Q: The target is a YqcC-like domain-containing protein from Gammaproteobacteria.

Target sequence: MAKYQQTQALLDAIEAQLQQLELWQSQPPSAAALASEQPFAVDTLHFHQWLQFILLPRMRALIDGRLMLPENIAISPMAAQVYQAHIQQDNGYLILVEHIRQLDVLLSGQDPLQDDDAAEHE

Starting minibinder: SRRRRRRRRRRRFLARVMYKYIKNNYPEVEGIDEVLEALREFYDEPSAGLAEEIIEKLEDLLERLEALGEDAYFAQQYVKLQILIQRKLYEELR

Backbone model:
């Protein structure tokens, strides 16, 4: 019960941050794009689309159905990699990655991003 | 080049994520130590032959993780990402 409430709050925070970054879109990708079998749909979706159209609806459906939430989740490493350069230009991407990190920690009990997050110019 | 060095760091980051995640959550699944050792050799001296060997090891590891079903979904995703990376490197090096 408390885990569902905490999860819902993080999903709402992710949605709100996508809206702040102007990445939340009204029209869904095609059914073919959503059916990708590649990791994170990397061949057909931008990562923010994978969040909006794959992750958030699935998690919310689990909560609505009172079903078990996934316990072995690790989304934030992909988010950190994708947004590494974007964070340098807009701190809003860091906020997004932090919400996703909190979701990983809440559900898995692990922080997959232990201080390995940014590469700088040498 | 600076861009090439940055790509190498990003590739190593995801490989470390894959390794730690699988070691911590699926220690009974064989193959991850062999993959890491081959990746270290590859990062030291890249070649198309090593890239192909790594792809084969990753495909074997993926089969073992797929046998665990949905519980290992994210482990499968990170292994698949590494396969995609190694396939691109293979094409660049051959």

Where is the site?

A: It spans the target's loop around Pro39 and Phe40, nearby Trp50, the stretch from Asn72 to Gln81, and the tail around Asp116. The binder faces it mainly with helices 1 and 4. Every structure and binding effect here is a computational prediction, not a measurement. Each design is compared with the parent, the best so far, and its changes are kept only if it does better.

Q: In binder helix 4, Gln77 rests on target Pro39 and Phe40. Binder Tyr78 lies against target Phe40, Ala74 and Pro77 and hydrogen-bonds to the backbone of Ala74 and Met78. Does p.Gln77Glu/p.Tyr78Thr raise, lower or preserve binding?

A: It lowers predicted binding sharply, leaving no reliable pose. Threonine probably cannot span the space tyrosine fills, though the new charge may also contribute.

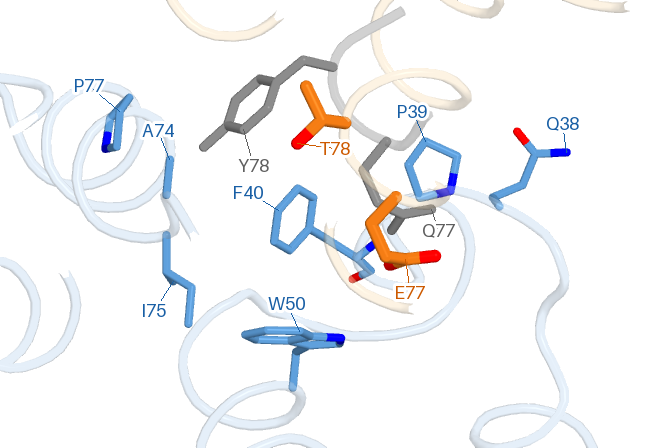
p.Gln77Glu/p.Tyr78Thr near target Pro39, Phe40 and Ala74, with old side chains gray, new ones orange and target residues blue. In every panel, a dashed line is a polar contact in that particular model; the text goes by what most predictions agree on, which may be fewer bonds.

Q: Binder Tyr26, in a loop, hydrogen-bonds to target Asn72, and Lys80 in helix 4 leans on target Pro39. Would p.Tyr26Phe/p.Lys80Arg be worth keeping?

A: No, predicted binding declines. Arg80 still meets target Pro39, but Phe26 makes no lasting contact, and binder Gln77 leaves target Phe40. The missing hydroxyl is a plausible cause.

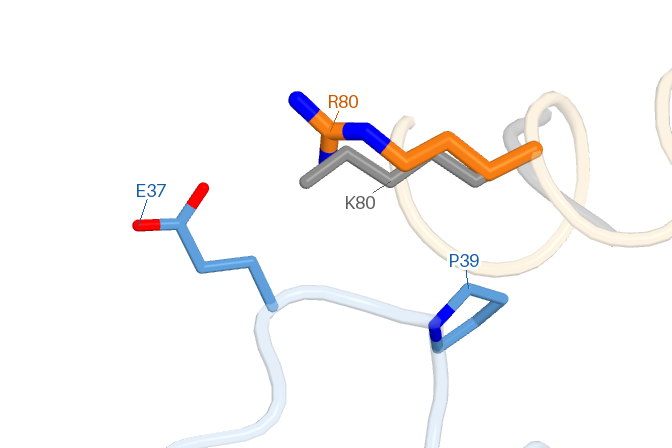
p.Lys80Arg beside target Glu37 and Pro39.

Q: Binder Glu52, in helix 3, has no steady partner on the target, while Gln77 touches target Pro39 and Phe40. Would p.Glu52Lys/p.Gln77Glu be expected to raise or lower binding?

A: Lower it, most likely. Lys52 stays clear, Glu77 keeps its packing and hydrogen-bonds to the backbone of target Phe40, and binder Lys20 bonds to that of target Gln114. These gains don't explain the decline; a charge beside a nonpolar patch may be costly.

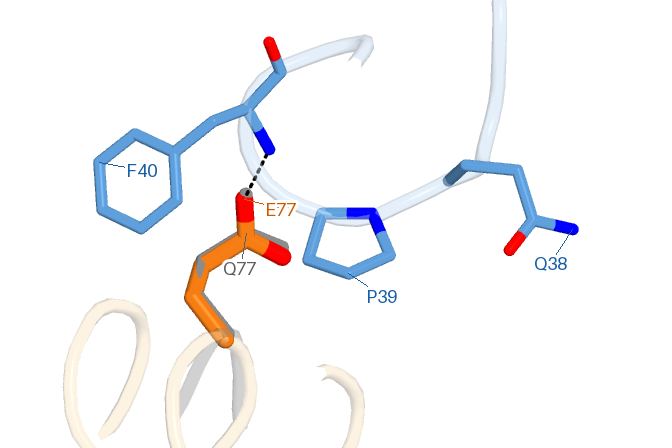
p.Gln77Glu beside target Gln38, Pro39 and Phe40.

Q: Binder Arg5, in helix 1, holds no contact, whereas Tyr78 sits among target Phe40, Ala74 and Pro77. If I introduce p.Arg5Tyr/p.Tyr78Arg, does binding go down?

A: Yes, the prediction drops steeply, with no dependable placement. Arginine has length, but its flexible, charged side chain probably suits this largely nonpolar spot poorly.

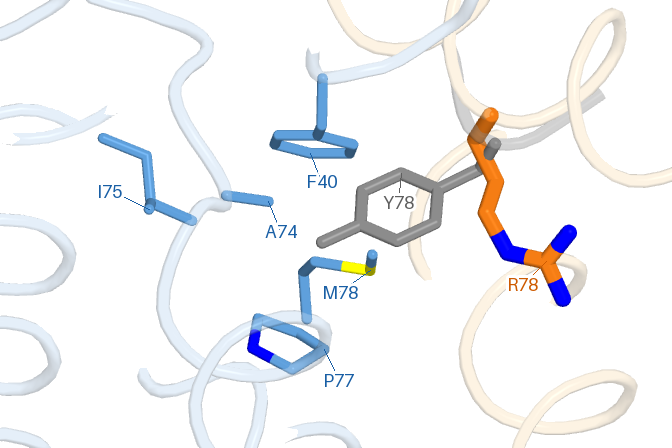
p.Tyr78Arg overlaid on the parent's pose, near target Phe40, Ala74 and Pro77.

Q: Binder Tyr26 hydrogen-bonds to target Asn72, and Tyr78 to the backbone of target Ala74 and Met78. Is p.Tyr26Met/p.Tyr78Phe a poorer binder than the parent?

A: Yes, far poorer in the model. Met26 bonds to target Asn72 through its backbone, but Phe78 only grazes target Ala74. Helix 1 shifts its contacts, losing target Gln81 and Gln110 while gaining Asp111 and Asp115. The hydroxyl of Tyr78 may hold its ring in place, although Met26 could share the blame.

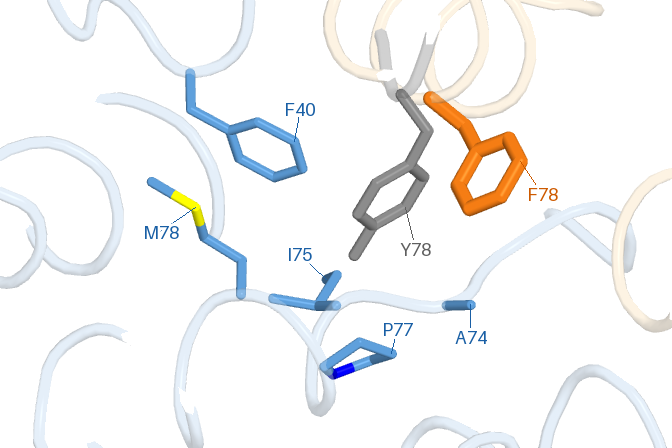
p.Tyr78Phe near target Phe40, Ala74 and Met78.

Q: Binder Arg9, in helix 1, brushes target Glu122. Phe74, in helix 4, nestles among target Phe40, Trp50, Ile73 and Ile75. Does p.Arg9Ile/p.Phe74His leave affinity intact?

A: No, predicted affinity falls a long way. Ile9 has no stable contact, and His74 retains only target Ile73. A smaller, polar ring is probably a poor match for this hydrophobic pocket.

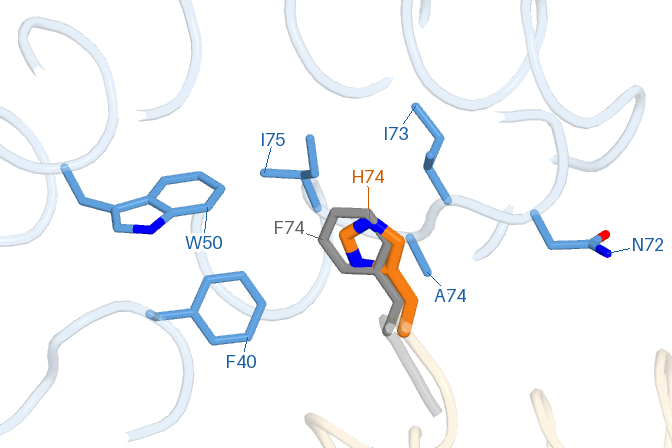
p.Phe74His near target Phe40, Trp50, Ile73 and Ile75.

Q: Binder Asp71, in a loop, hydrogen-bonds to target Asn72, and Tyr78 reaches the backbone of target Ala74 and Met78. Does p.Asp71Asn/p.Tyr78His raise, lower or preserve binding?

A: It greatly lowers computed binding. Asn71 loses its partner, His78 packs and bonds only with target Ala74, and binder Phe74 parts from target Phe40. New contacts with target Ile73 and Gln110 don't compensate. Histidine may be too short to replace tyrosine.

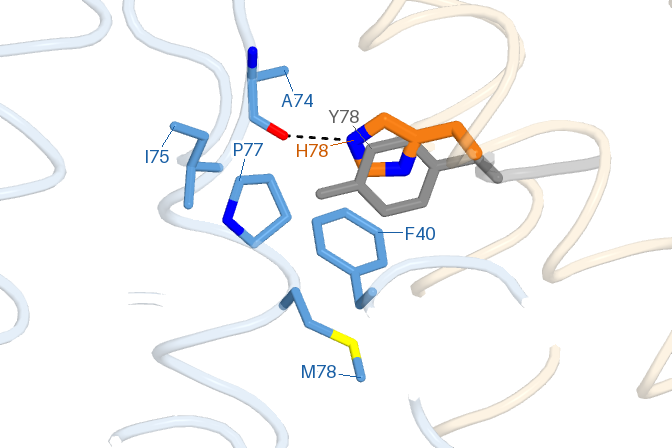
p.Tyr78His near target Ala74, Pro77 and Met78.

Q: Binder Arg9 just reaches target Glu122, and Tyr43, in helix 2, has no regular contact. Would p.Arg9Tyr/p.Tyr43Phe be worth keeping?

A: Yes, predicted binding improves, and this design becomes the parent. Tyr9 only skims target Gln84, and Phe43 remains off the interface. The contacts don't explain the gain, and neither change can be credited alone.

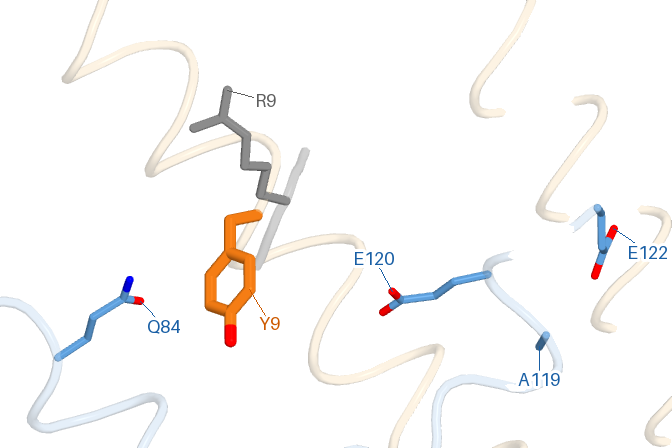
p.Arg9Tyr with target Gln84, Glu120 and Glu122.

Q: In helix 1, binder Arg2 has no steady contact, while Lys20 forms a salt bridge with target Asp116 and a hydrogen bond to the backbone of Gln114. Would p.Arg2His/p.Lys20Tyr be expected to raise or lower binding?

A: Lower it, most likely. His2 stays uninvolved, Tyr20 merely rests on target Asp115, and binder Leu81 loses target Met78. The acidic tail probably prefers a positive charge to a neutral ring.

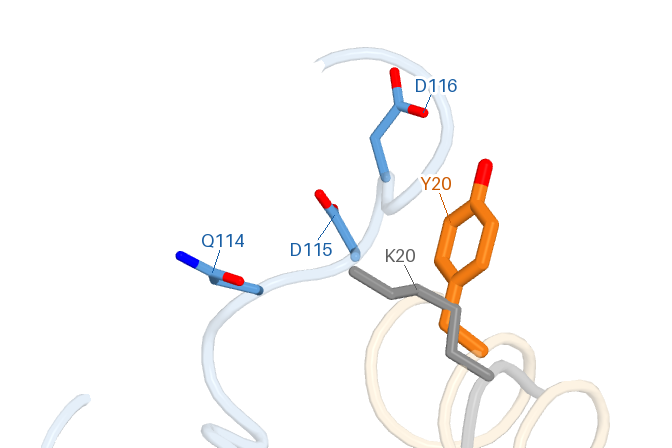
p.Lys20Tyr beside target Gln114, Asp115 and Asp116.

Q: Binder Phe13, in helix 1, covers target Pro77 and Gln81, and Tyr78 also meets that proline. If I introduce p.Phe13Ile/p.Tyr78Val, does binding go down?

A: Yes, it is predicted to drop heavily, and the pose becomes uncertain. Both branched side chains are hydrophobic, but they probably lack the rings' reach, and valine offers no side-chain hydrogen bond.

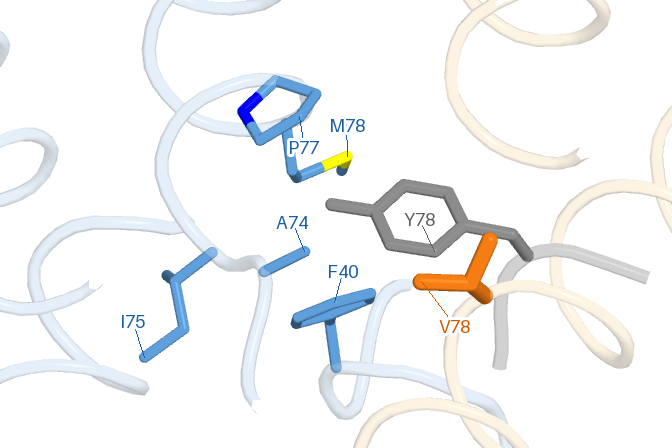
p.Tyr78Val near target Phe40, Ala74 and Pro77.

Q: Binder Val17, in helix 1, touches target Pro77, and Phe74 now contacts target Phe40, Ile73 and Ile75. Is p.Val17Ile/p.Phe74Trp a poorer binder?

A: No, it is roughly equivalent in the prediction, so the parent stays. Ile17 keeps target Pro77, and Trp74 adds target Trp50 and Asn72. The pocket seems to accept a larger, mostly nonpolar ring, with no net benefit in this pairing.

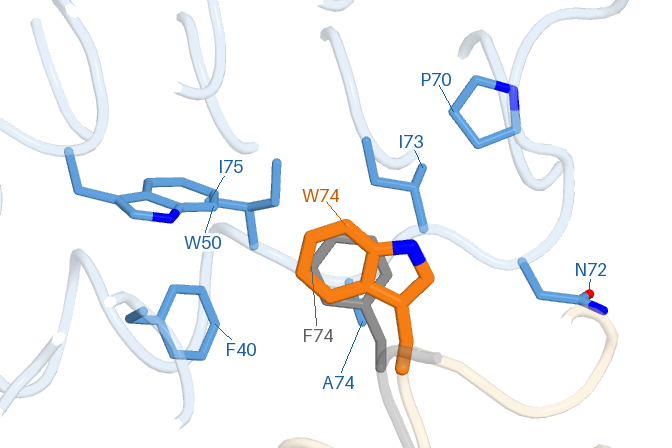
p.Phe74Trp among target Phe40, Trp50, Asn72, Ile73 and Ile75.

Q: Binder Tyr21, in helix 1, hydrogen-bonds to the backbone of target Asn72 and, like Tyr78, presses on target Ala74. Does p.Tyr21Ala/p.Tyr78Gly leave affinity intact?

A: No, predicted affinity plunges, and no trustworthy complex emerges. Removing both rings probably leaves a gap around target Ala74, and glycine may also loosen helix 4.

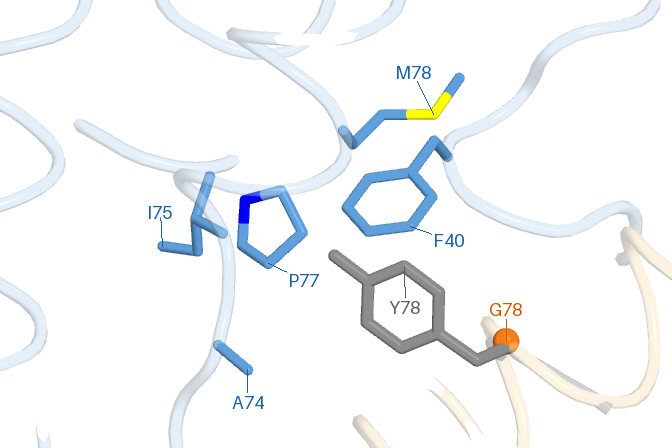
p.Tyr78Gly overlaid on the parent's pose, near target Phe40, Ala74 and Pro77.

Q: Binder Arg6, in helix 1, grazes target Ala85, and Gln77 sits against target Pro39. Does p.Arg6Leu/p.Gln77Leu raise, lower or preserve binding?

A: It lowers modelled binding substantially. Leu6 makes no lasting contact, Leu77 meets target Pro39 and Phe40, and binder Leu81 loses target Met78. Leucine looks suited to those neighbours, so the contacts leave so large a loss unexplained.

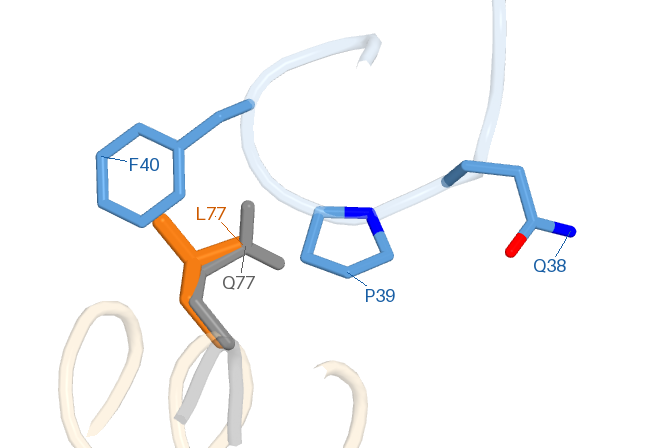
p.Gln77Leu beside target Gln38, Pro39 and Phe40.

Q: Binder Phe74 contacts target Phe40, Ile73 and Ile75, and Tyr78 shares Phe40 while bonding to the target's backbone. Would p.Phe74Tyr/p.Tyr78Leu be worth keeping?

A: No, predicted binding declines severely, without a credible pose. Leucine cannot make tyrosine's hydrogen bonds, and Tyr74 may push a hydroxyl into a greasy pocket. Their effects can't be separated.

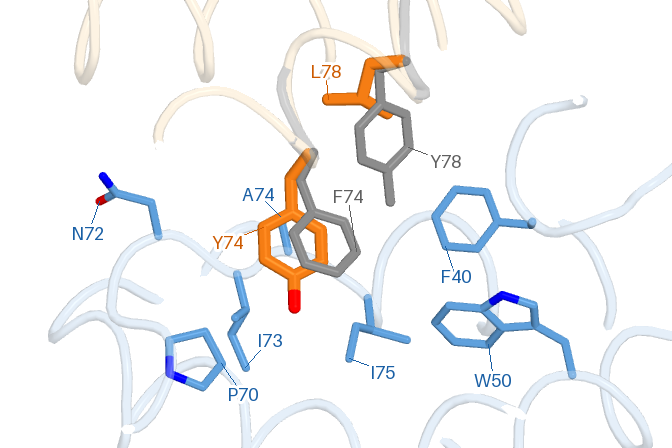
p.Phe74Tyr/p.Tyr78Leu overlaid on the parent's pose, near target Phe40, Trp50 and Ile75.

Q: Binder Phe13 lies over target Pro77 and Gln81, and Tyr78 over target Phe40, Ala74 and Pro77. Would p.Phe13Tyr/p.Tyr78Asn be expected to raise or lower binding?

A: Lower it, most likely by a wide margin, and the binder's position is unresolved. Asparagine can hydrogen-bond but lacks tyrosine's length and flat surface. That could account for the loss, so little can be said about Tyr13.

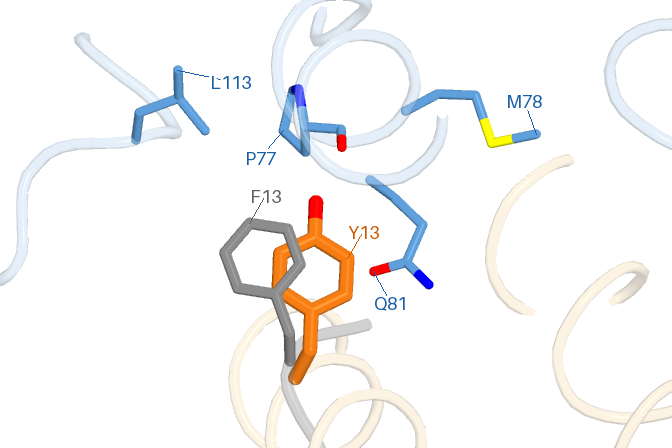
p.Phe13Tyr overlaid on the parent's pose, near target Pro77, Met78 and Gln81.

Q: Binder Leu14, in helix 1, touches target Gln81, and Glu70, in a loop, forms a salt bridge with target Arg58. If I introduce p.Leu14Arg/p.Glu70Gln, does binding go down?

A: Yes, computed binding drops markedly. Arg14 still meets target Gln81, but neutral Gln70 loses the bridge. Binder Phe13 slides from target Pro77 to Gln84, Tyr26 releases target Asn72, and Tyr78 gains packing on target Met78. The lost ion pair and the new charge are both plausible causes.

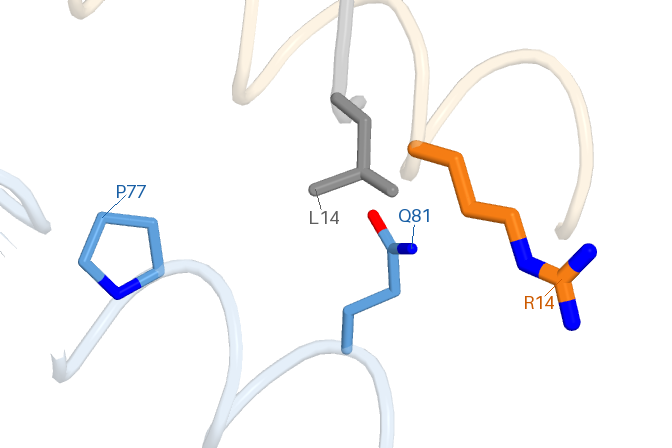
p.Leu14Arg beside target Pro77 and Gln81.

Q: Binder Leu14 rests on target Gln81, while Tyr21 touches target Ala74 and bonds to the backbone of Asn72. Is p.Leu14Phe/p.Tyr21Leu a poorer binder?

A: No, it is predicted to be better, and becomes the parent. Phe14 adds target Met78, and Leu21 keeps target Ala74 without the hydrogen bond. Binder Asn25 and Tyr26 settle against target Asn72 and Asn24 bonds to target Gln110, though binder Leu81 loses target Phe40 and Met78. The added ring may cover more surface while the smaller leucine lets its neighbours approach, but neither effect is isolated.

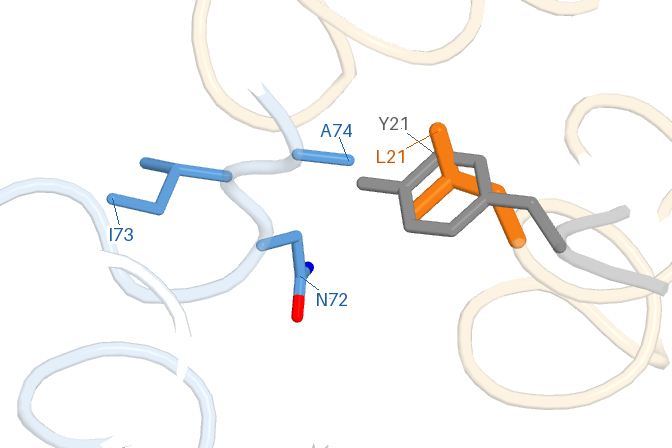
p.Tyr21Leu beside target Asn72, Ile73 and Ala74.

Q: Neither binder Arg40, in helix 2, nor Lys88, in helix 4, steadily touches the target. Does p.Arg40Lys/p.Lys88Glu leave affinity intact?

A: Yes, predicted affinity is about the same, and the parent stands. Both positions remain off the interface, which probably explains the tolerance, although binder Tyr78 loses its contact with target Pro77.

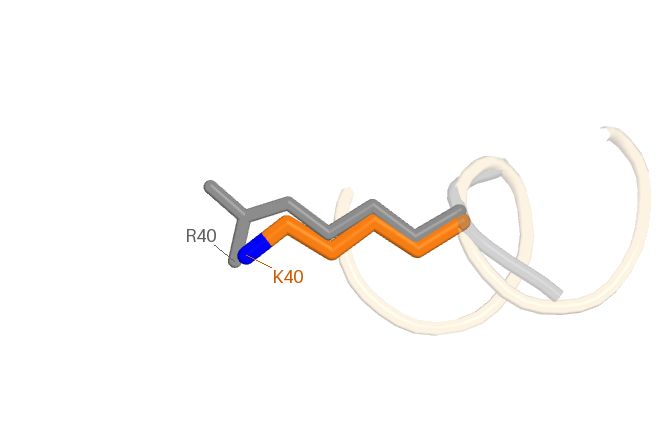
p.Arg40Lys, with no target residue close enough to be drawn.

Q: Binder Phe13 lies on target Pro77 and Gln81, and Leu21 on target Ala74. Does p.Phe13His/p.Leu21Phe raise, lower or preserve binding?

A: It lowers predicted binding. His13 only brushes target Asp115, while Phe21 spreads over target Asn72, Ile73 and Ala74. Binder Asp71 and Leu81 regain contacts, but Asn24 loses target Gln110. The lost packing at position 13 may outweigh the gains, or the bulkier Phe21 may crowd its neighbours.

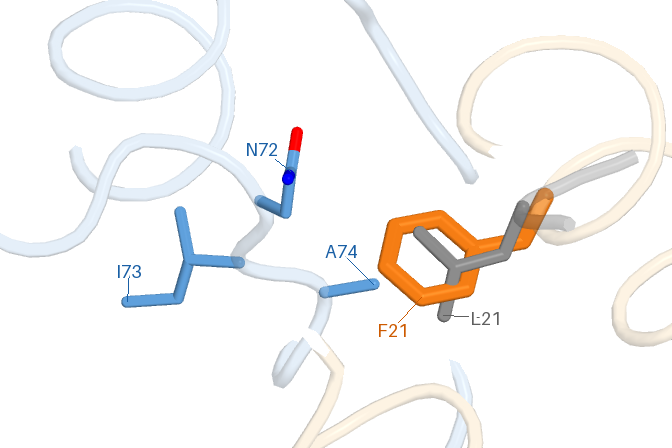
p.Leu21Phe beside target Asn72, Ile73 and Ala74.

Q: Which design is best overall?

A: The one carrying p.Arg9Tyr/p.Leu14Phe/p.Tyr21Leu/p.Tyr43Phe, which has a confidently modelled interface and is predicted to bind better than the start.

Its sequence: SRRRRRRRYRRRFFARVMYKLIKNNYPEVEGIDEVLEALREFFDEPSAGLAEEIIEKLEDLLERLEALGEDAYFAQQYVKLQILIQRKLYEELR

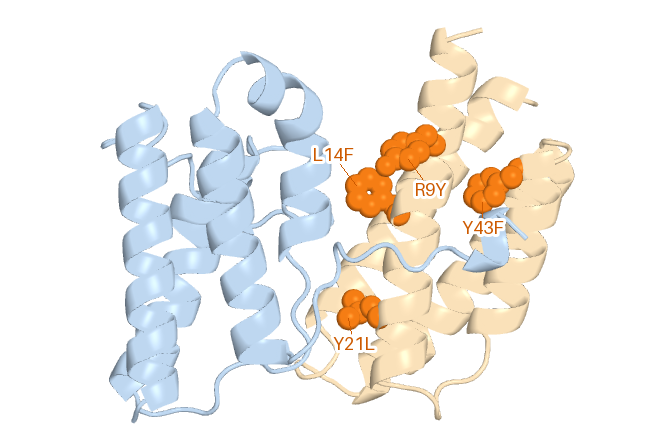
The final complex, with the target pale blue, the binder pale orange and side chains that differ from the start as orange spheres.

Q: What does this target want from a binder?

A: The predictions favor tyrosine at binder position 78, packing among target Phe40, Ala74 and Pro77 while hydrogen-bonding to the backbone. Every design replacing it fares far worse, though always alongside another change. Position 74 suits a large hydrophobic ring, phenylalanine or tryptophan. Gln77, Lys80, Leu81 and Leu84 cover target Pro39.

In helix 1, they favor nonpolar side chains against the target's Ala74 to Gln81 stretch: Phe13, Val17, and Phe14 together with Leu21. At the edges, they favor binder Lys20 opposite target Asp116, Glu70 opposite target Arg58, and Tyr26 bonding to target Asn72.

They argue against histidine in place of the interface rings, glutamate or leucine at binder position 77, and removing the salt bridges, although each lesson rests on paired changes. Extra contacts alone do not assure better predicted binding.